The target is a Devosia protein with a lysozyme inhibitor LprI-like N-terminal domain, and the sequence used here may cover just one domain.

Target sequence: MLKRYLFVLPMLLLISPGQADDVLDELSARSHVPVGELEDILADCETTQMAMNLCAFYDFVEADMNLEKIVQDNAEGMSKTETKAHLDEIAAWRSEAEGECNAAADEEAEGGSMRPMVYSYCMQEKLDQRATEEVEG

The binding site is mostly helical, with a short stretch of loop, and it mixes many acidic side chains with hydrophobic ones. The binder is a 70-residue minibinder that meets this surface with two helices.

Starting binder: NIIIFRLYRIKMFLRRAIRFLIRRVSEVSRRSDGGHDDDDEEKEELLFLIRILRELEKMVNEIIKEIKRQ

Folding the sequences together gives this model.
Amino acid sequence: MLKRYLFVLPMLLLISPGQADDVLDELSARSHVPVGELEDILADCETTQMAMNLCAFYDFVEADMNLEKIVQDNAEGMSKTETKAHLDEIAAWRSEAEGECNAAADEEAEGGSMRPMVYSYCMQEKLDQRATEEVEG
Amino acid sequence: NIIIFRLYRIKMFLRRAIRFLIRRVSEVSRRSDGGHDDDDEEKEELLFLIRILRELEKMVNEIIKEIKRQ
Repeated sequence: MLKRYLFVLPMLLLISPGQADDVLDELSARSHVPVGELEDILADCETTQMAMNLCAFYDFVEADMNLEKIVQDNAEGMSKTETKAHLDEIAAWRSEAEGECNAAADEEAEGGSMRPMVYSYCMQEKLDQRATEEVEG
Repeated sequence: NIIIFRLYRIKMFLRRAIRFLIRRVSEVSRRSDGGHDDDDEEKEELLFLIRILRELEKMVNEIIKEIKRQ
């Protein structure tokens, strides 16, 4: 038992972007910012509010893609009808989460430049919580 | 204000660690067809660690909220 925790802790210290950064490509598509420009900004997330916003957005996109992969993996064991019902459930859940996070960002940021960061962190939390439920299954 | 920036950096690490562990749980779940007790134990240990990290994140969120109220 404790041996497994000792192994996991060192792996957490080694967490970094993947060699083929699909998240960066998706962020580029969503933000309309070229990949090279994103790499420069994401190199230091603490420099400006814009950098913090984009780093949070990167993490939101990563959480979104992570949930999508888990749902797709789980679908390999489902019929077409079961898959469609589950995807519809996920879509309805996502719509509710987006509404909640827009409301939280409006309240916390009060129209300030932090709003995208607050929204992105709210969404990350909900996406990861849903992903955990999907794997607990 | 610099303290808030550093707290958000801590949140970033916690989020990425939690997401890494979620992926690990998914991998363990796919290898386990429900017949391996060691895999079930590993899954529960990973989920426990995720819970601990989420509690740490809640503490960071409360600290950030308190600083902003001052």

All structures and outcomes here are computed predictions, with no experimental check. Each mutant is made from, and compared with, the working design, meaning the best design so far.

## Mutant 1

What does S26F/L49V do to the interaction with the target?

It is predicted to loosen it, so the starting binder remains the working design. On the binder's first helix, Phe26 rests against target Ile70, Asp73 and Val135, where serine made only glancing contact. On the second, Val49 loses leucine's hold on target Tyr5 and Val8, and nearby contacts go too. That loss may outweigh the gain, but neither substitution is tested alone.

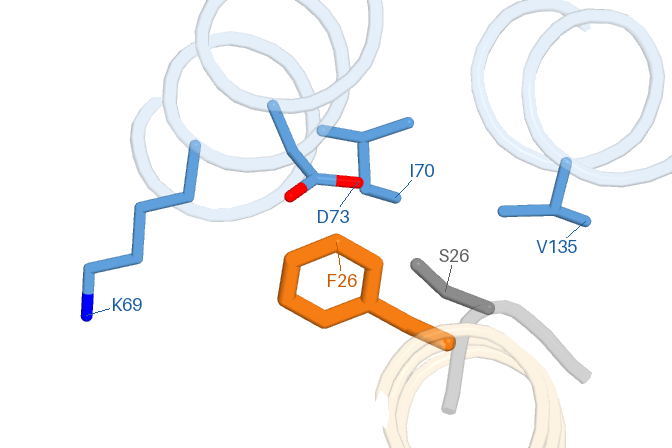
S26F beside target Ile70, Asp73 and Val135, with the old side chain gray, the new one orange and target residues blue. Each close-up shows one of several predicted models, with close polar atoms joined by dashes; the description keeps to bonds found in a majority of the models.

## Mutant 2

Should you expect R23E to leave binding intact, or change it?

Expect a large change for the worse, and the mutant is dropped. Arg23, on the binder's first helix, forms a salt bridge with target Glu62 and a hydrogen bond with Asn66. With glutamate there, the binder cannot be placed reliably, plausibly because attraction to Glu62 becomes repulsion.

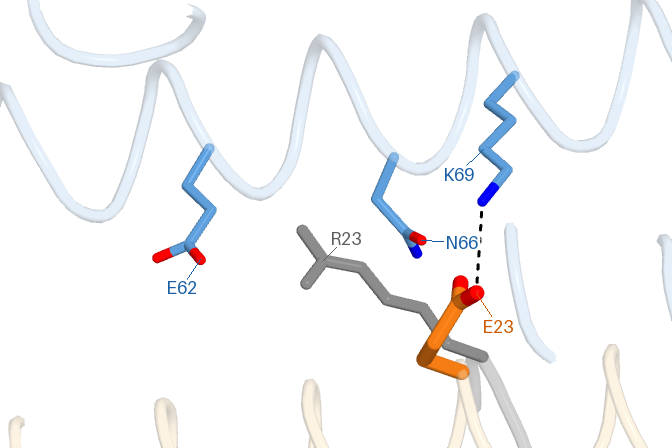
R23E with target Glu62, Asn66 and Lys69.

## Mutant 3

After E45D, does the binder attach better than before?

No, it is predicted to attach about as before, and the working design stays. Glu45, on the binder's second helix, pairs with target Arg4 and lies against Met1 and Tyr5. The shorter aspartate only grazes Arg4, and other contacts with that residue disappear, suggesting that they contribute little.

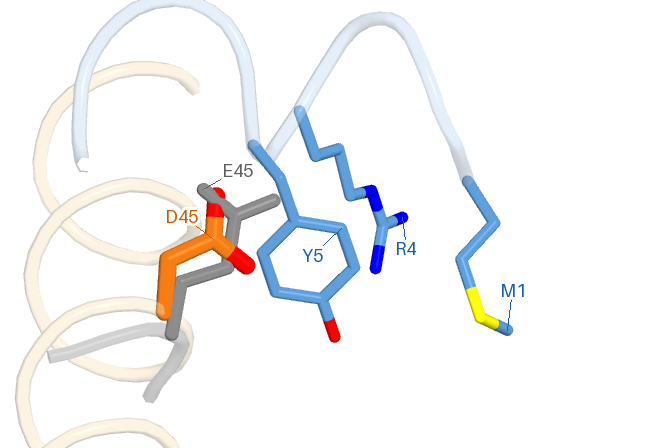
E45D with target Met1, Arg4 and Tyr5.

## Mutant 4

What happens to binding in the F5Q mutant?

Predicted binding stays put, and the substitution is not kept. Near the start of the binder's first helix, glutamine sits against target Met52 as phenylalanine did, so this contact does not seem to need an aromatic ring.

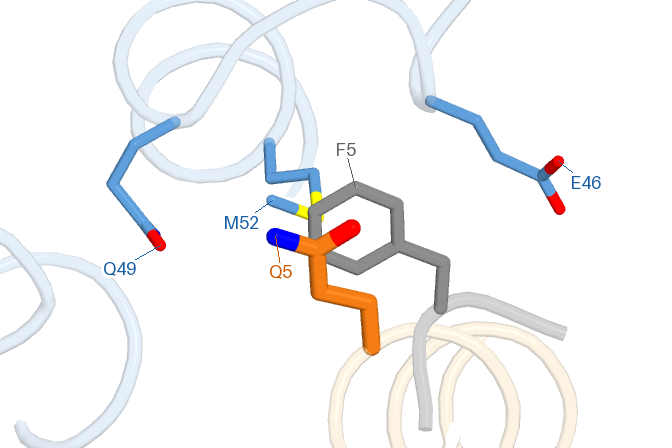
F5Q with target Glu46, Gln49 and Met52.

## Mutant 5

What does R15L do to the interaction?

It tightens the modelled interaction greatly, and this mutant becomes the working design. Arg15, midway along the binder's first helix, touched target Gln124 and Glu125 and formed a salt bridge with Asp128. Leucine gives up the bridge and settles against target Tyr121 and Gln124, while binder Lys11 gains a salt bridge to target Glu125. A hydrophobic side chain probably suits the tyrosine ring, and it avoids the cost of stripping water from a charge.

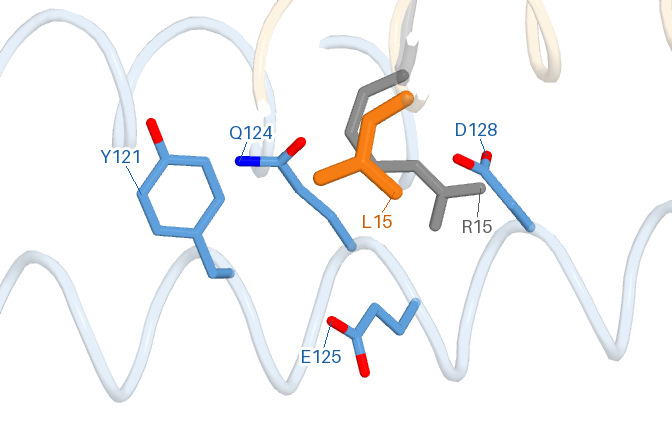
R15L with target Tyr121, Gln124, Glu125 and Asp128.

## Mutant 6

Should you expect I22Q/K43Y to preserve binding, or alter it?

Expect much weaker binding, so both substitutions are discarded. On the binder's first helix, Ile22 lies against target Asp128 and Ala131, whereas glutamine hydrogen-bonds to Asn66 and Thr132. On the second, Tyr43 loses lysine's hydrogen bond to the backbone of target Val135. The binder shifts, and its Tyr8 leaves target Met114 and Met117. Either substitution could be responsible.

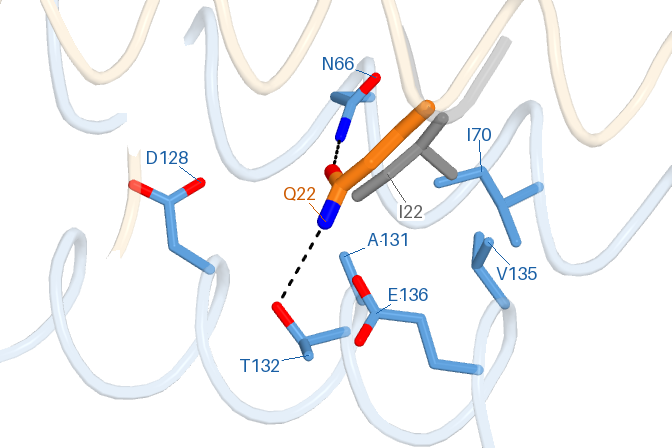
I22Q, with the old binder laid onto the new pose, near target Asn66, Asp128, Ala131 and Thr132.

## Mutant 7

Does the binder attach better after R19K/R23N?

No, it is predicted to attach far less well, and the working design is unchanged. Arg19, on the binder's first helix, bridges target Glu62 and Asp128 and hydrogen-bonds to Gln124, while binder Arg23 also pairs with Glu62. The mutant has no dependable bound arrangement. Lysine lacks arginine's broad hydrogen-bonding head and asparagine lacks its charge, so both may contribute.

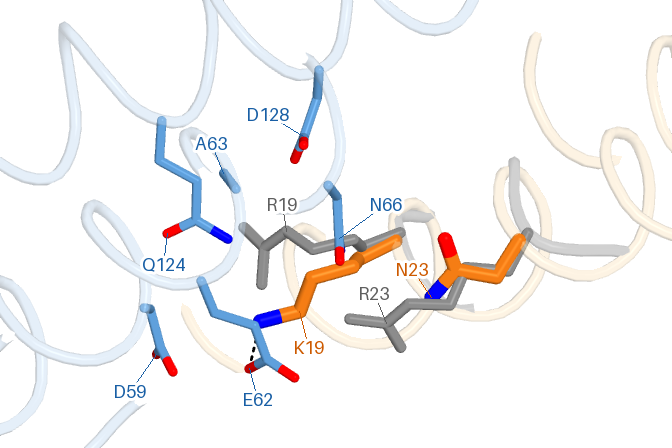
R19K/R23N with target Glu62, Asn66, Gln124 and Asp128.

## Mutant 8

What happens to binding with L15F/I22S?

Computed binding falls sharply, and the pair is rejected. Binder Leu15 fits against target Tyr121 and Gln124, and binder Ile22 against Asp128 and Ala131, but the mutant's placement is too uncertain to read contacts from. Phenylalanine may be too bulky, serine too small and polar, or both.

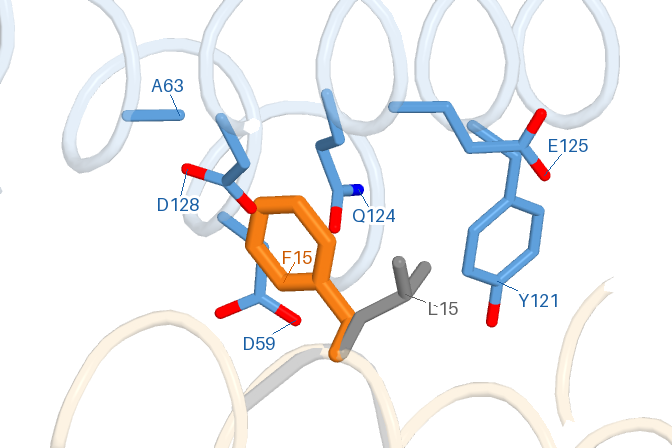
L15F, laid onto the earlier design's pose, with target Tyr121, Gln124 and Asp128.

## Mutant 9

What does F5I do to the interaction?

It is predicted to tighten it, and Ile5 joins the working design. Both the old and new side chains touch target Met52. The branched aliphatic shape may fit better, but the contacts do not explain the gain.

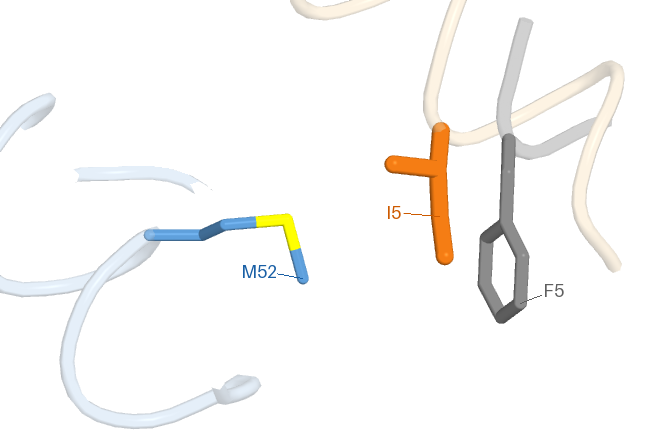
F5I with target Met52.

## Mutant 10

Would you expect Y8A/R23L to leave binding intact, or change it?

The predicted change is much for the worse, and neither substitution is kept. Tyr8, on the binder's first helix, nestles among target Met114, Met117 and Tyr121, whereas alanine merely brushes Glu46. Binder Leu23 touches target Asn66, Lys69 and Ile70 but cannot replace the salt bridge to Glu62. Hydrophobic burial and a charge pair go together, so their costs cannot be separated.

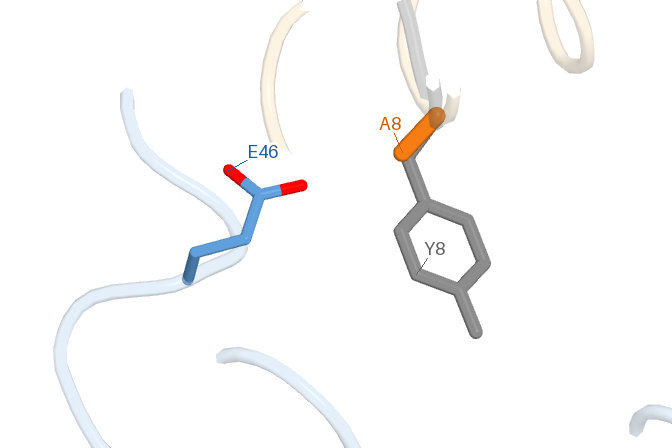
Y8A, with the old binder laid onto the new pose, near target Glu46.

## Mutant 11

After M12R/K68L, does the binder attach better?

Yes, it is predicted to attach better, and both substitutions are carried forward. On the binder's first helix, Met12 touched target Cys45 and Tyr121. Arginine keeps the tyrosine contact and adds a salt bridge to target Asp59. At the end of the second helix, Leu68 trades lysine's bridge to target Glu108 for contact with Met114. Each new side chain seems matched to its partner, but neither can be credited alone.

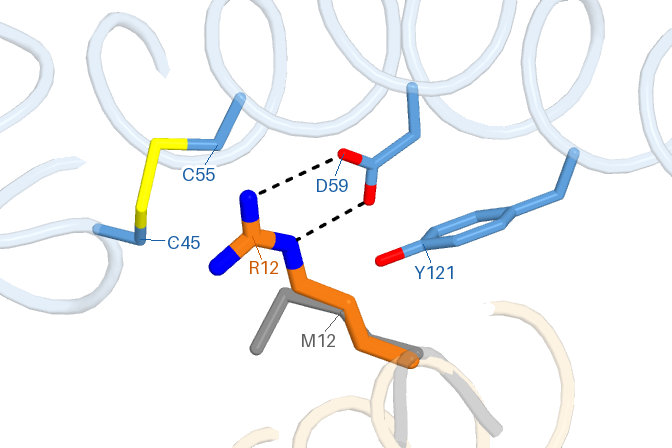
M12R with target Cys45, Cys55, Asp59 and Tyr121.

## Mutant 12

What happens to binding in the I5W/K43M mutant?

Modelled binding drops steeply, so the working design stands. Binder Ile5 touches target Glu46 and Met52, while tryptophan covers Thr48, Gln49 and Met52. Binder Met43 cannot donate lysine's hydrogen bond to the backbone of target Val135 and finds no lasting partner. This pair alone does not show which substitution does the harm.

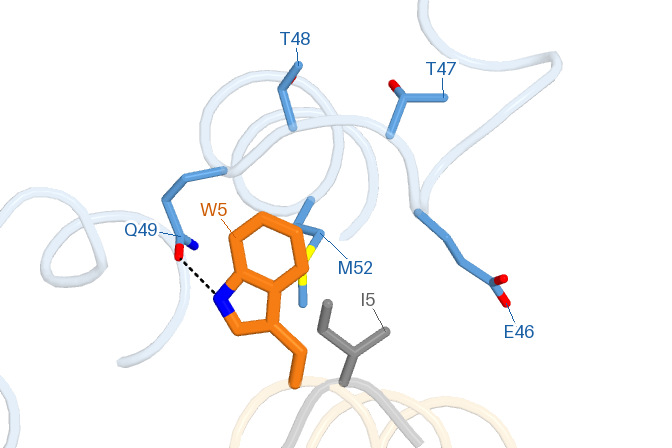
I5W with target Glu46, Thr48, Gln49 and Met52.

## Mutant 13

What does I22K do to the interaction?

It loosens the predicted interaction greatly, and Ile22 stays. Lysine abandons isoleucine's contacts with target Asp128 and Ala131 and hydrogen-bonds to Gln129, while contacts rearrange as far away as binder Ile5 and Tyr8. Despite the nearby acid, this spot appears to prefer a compact hydrophobic side chain, which also fits the mutants containing I22Q and I22S.

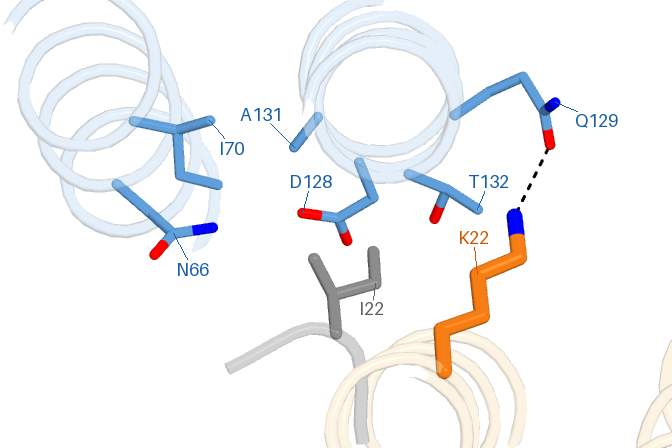
I22K with target Asp128, Gln129 and Ala131.

## Mutant 14

Should you expect R9I/S26A to preserve binding, or alter it?

Expect it to be preserved, with no gain to carry forward. On the binder's first helix, Ile9 still touches target Glu46 but loses arginine's salt bridge to it. Binder Ala26 only skims target Ile70, on which serine rests, and Val135. The bridge seems dispensable, perhaps because water competes for its charges.

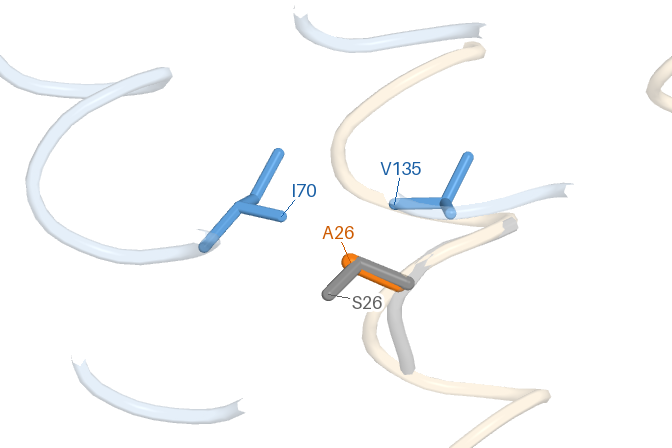
S26A with target Ile70 and Val135.

## Mutant 15

Does the binder attach better with I5W alone?

No, it is predicted to attach about as before, so Ile5 remains. Tryptophan keeps target Met52, exchanges Glu46 for Thr48 and Gln49, and hydrogen-bonds to Gln49, while binder Tyr8 loses Met52. Because I5W is tolerated, the drop with I5W/K43M points to the loss of binder Lys43, at least in that combination.

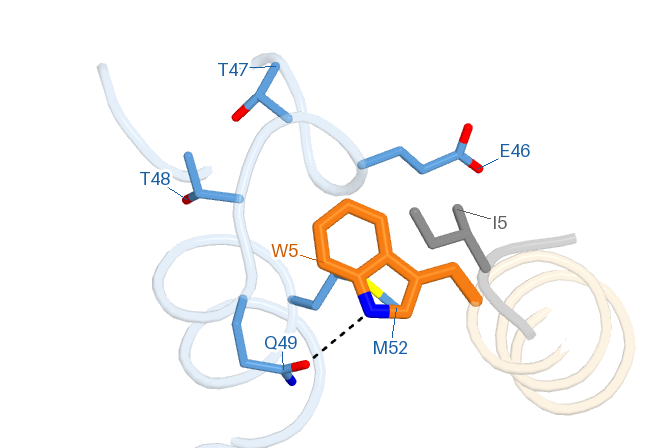
I5W with target Glu46, Thr48, Gln49 and Met52.

## Mutant 16

What happens to binding with I4L/I5W?

Computed binding holds steady, and the pair is not adopted. At position 4 of the binder's first helix, neither isoleucine nor leucine touches the target consistently. Binder Trp5 adds target Thr47 and Thr48 to the existing Glu46 and Met52 contacts, but covering more of this region brings no apparent benefit.

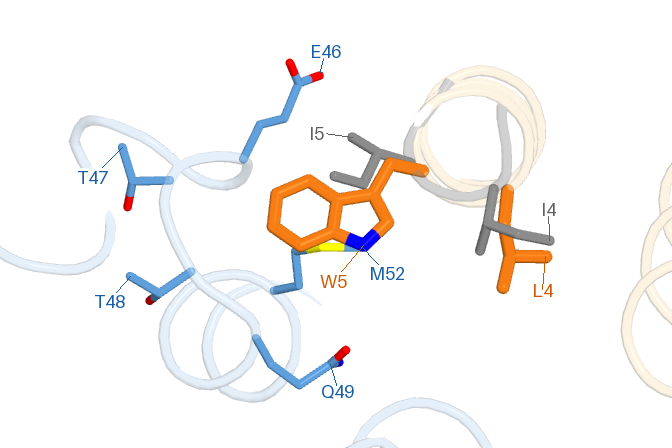
I4L/I5W with target Glu46, Thr47, Thr48 and Met52.

## Mutant 17

What does I5W/S26A do to the interaction?

Nothing notable is predicted, and the working design stays. Binder Trp5 leaves target Glu46, spreads over Thr47, Thr48 and Met52, and hydrogen-bonds to Gln49. Binder Ala26 touches target Ile70 more lightly than serine does. Both positions seem to allow some variation.

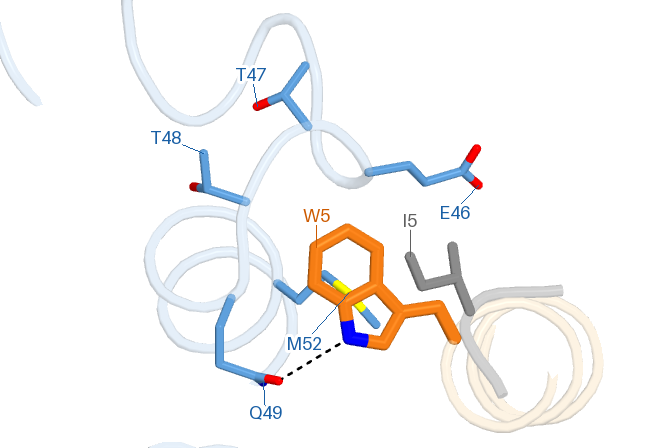
I5W with target Thr47, Thr48, Gln49 and Met52.

## Mutant 18

Would you expect R51I/R54D to leave binding intact, or change it?

Expect a change for the worse, so both arginines stay on the binder's second helix. Arg51 hardly reaches target Glu136, but Arg54 hydrogen-bonds to target Gln129 and Thr132. Neither replacement keeps a stable contact. R54D is the likelier cause, since it removes those bonds and brings an acid near an acidic surface, but it is not tested alone.

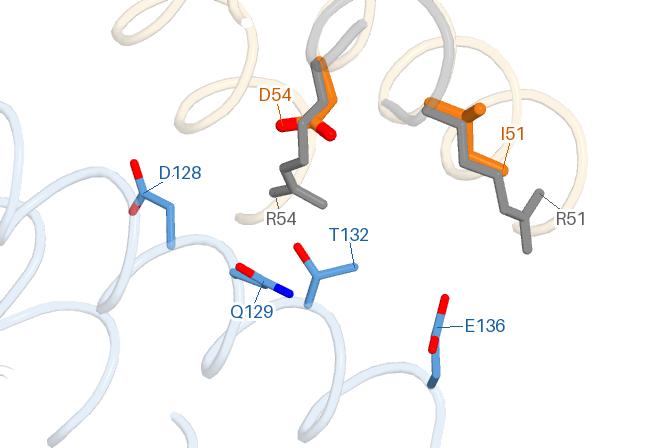
R51I/R54D with target Asp128, Gln129, Thr132 and Glu136.

## Mutant 19

After S26A alone, does the binder attach better?

No, predicted attachment is about the same, and Ser26 is retained. Alanine makes only faint contact with target Ile70 and Val135, where serine leans on Ile70, and binder Arg30 slips off target Asp73. The serine hydroxyl appears to matter little.

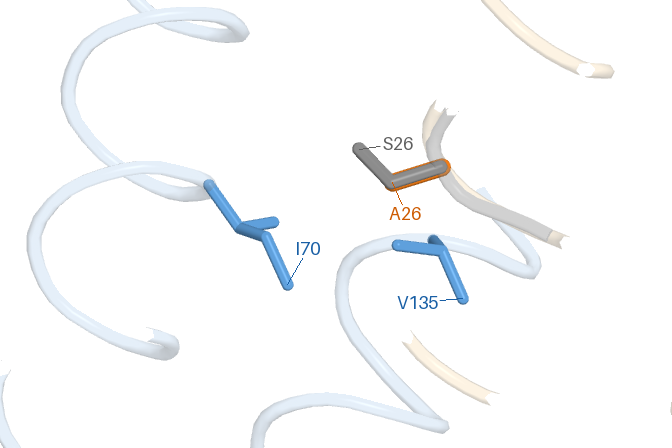
S26A with target Ile70 and Val135.

## What the target wants

The best design carries F5I/M12R/R15L/K68L. It is predicted to bind far better than the starting binder, and its interface is modelled with confidence.

Final binder: NIIIIRLYRIKRFLLRAIRFLIRRVSEVSRRSDGGHDDDDEEKEELLFLIRILRELEKMVNEIIKEILRQ

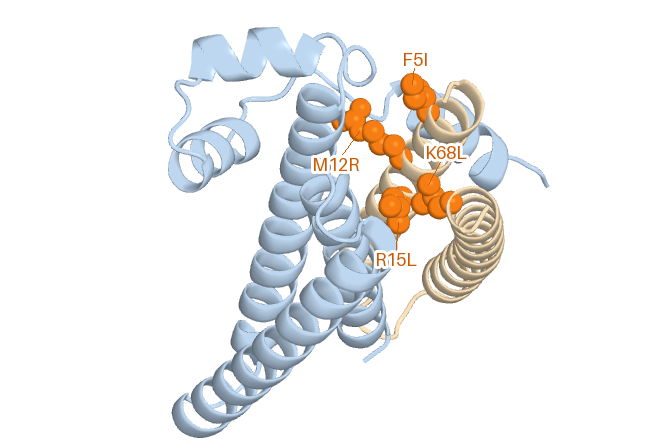
The final complex, with the target pale blue, the binder pale orange and the side chains of F5I/M12R/R15L/K68L as orange spheres.

The predictions favor a binder whose first helix carries most of the interface, with hydrophobic side chains at particular spots. Leucine at 15, against target Tyr121, gives the largest gain, and isoleucine suits 22, against target Asp128 and Ala131. At 5, beside target Met52, isoleucine improves on phenylalanine, and tryptophan does about as well as isoleucine. Binder Tyr8 covers the target's methionines and Tyr121 and is probably worth keeping, though it is never changed alone.

They also favor arginines facing the target's acids. The evidence is clearest for binder Arg23 with target Glu62. Paired substitutions lend support to binder Arg19 between target Glu62 and Asp128, and to binder Arg12 at target Asp59. On the second helix, the favored design has the hydrogen-bond donors Lys43, for the backbone of target Val135, and Arg54, for target Gln129 and Thr132, along with Leu68 against target Met114.

The predictions argue against an acid at binder position 23, a charged or polar side chain at 22, and probably the removal of the donors at 43 and 54. Positive charge does not help everywhere on this acidic site, since hydrophobic side chains do far better than arginine at 15 and lysine at 22.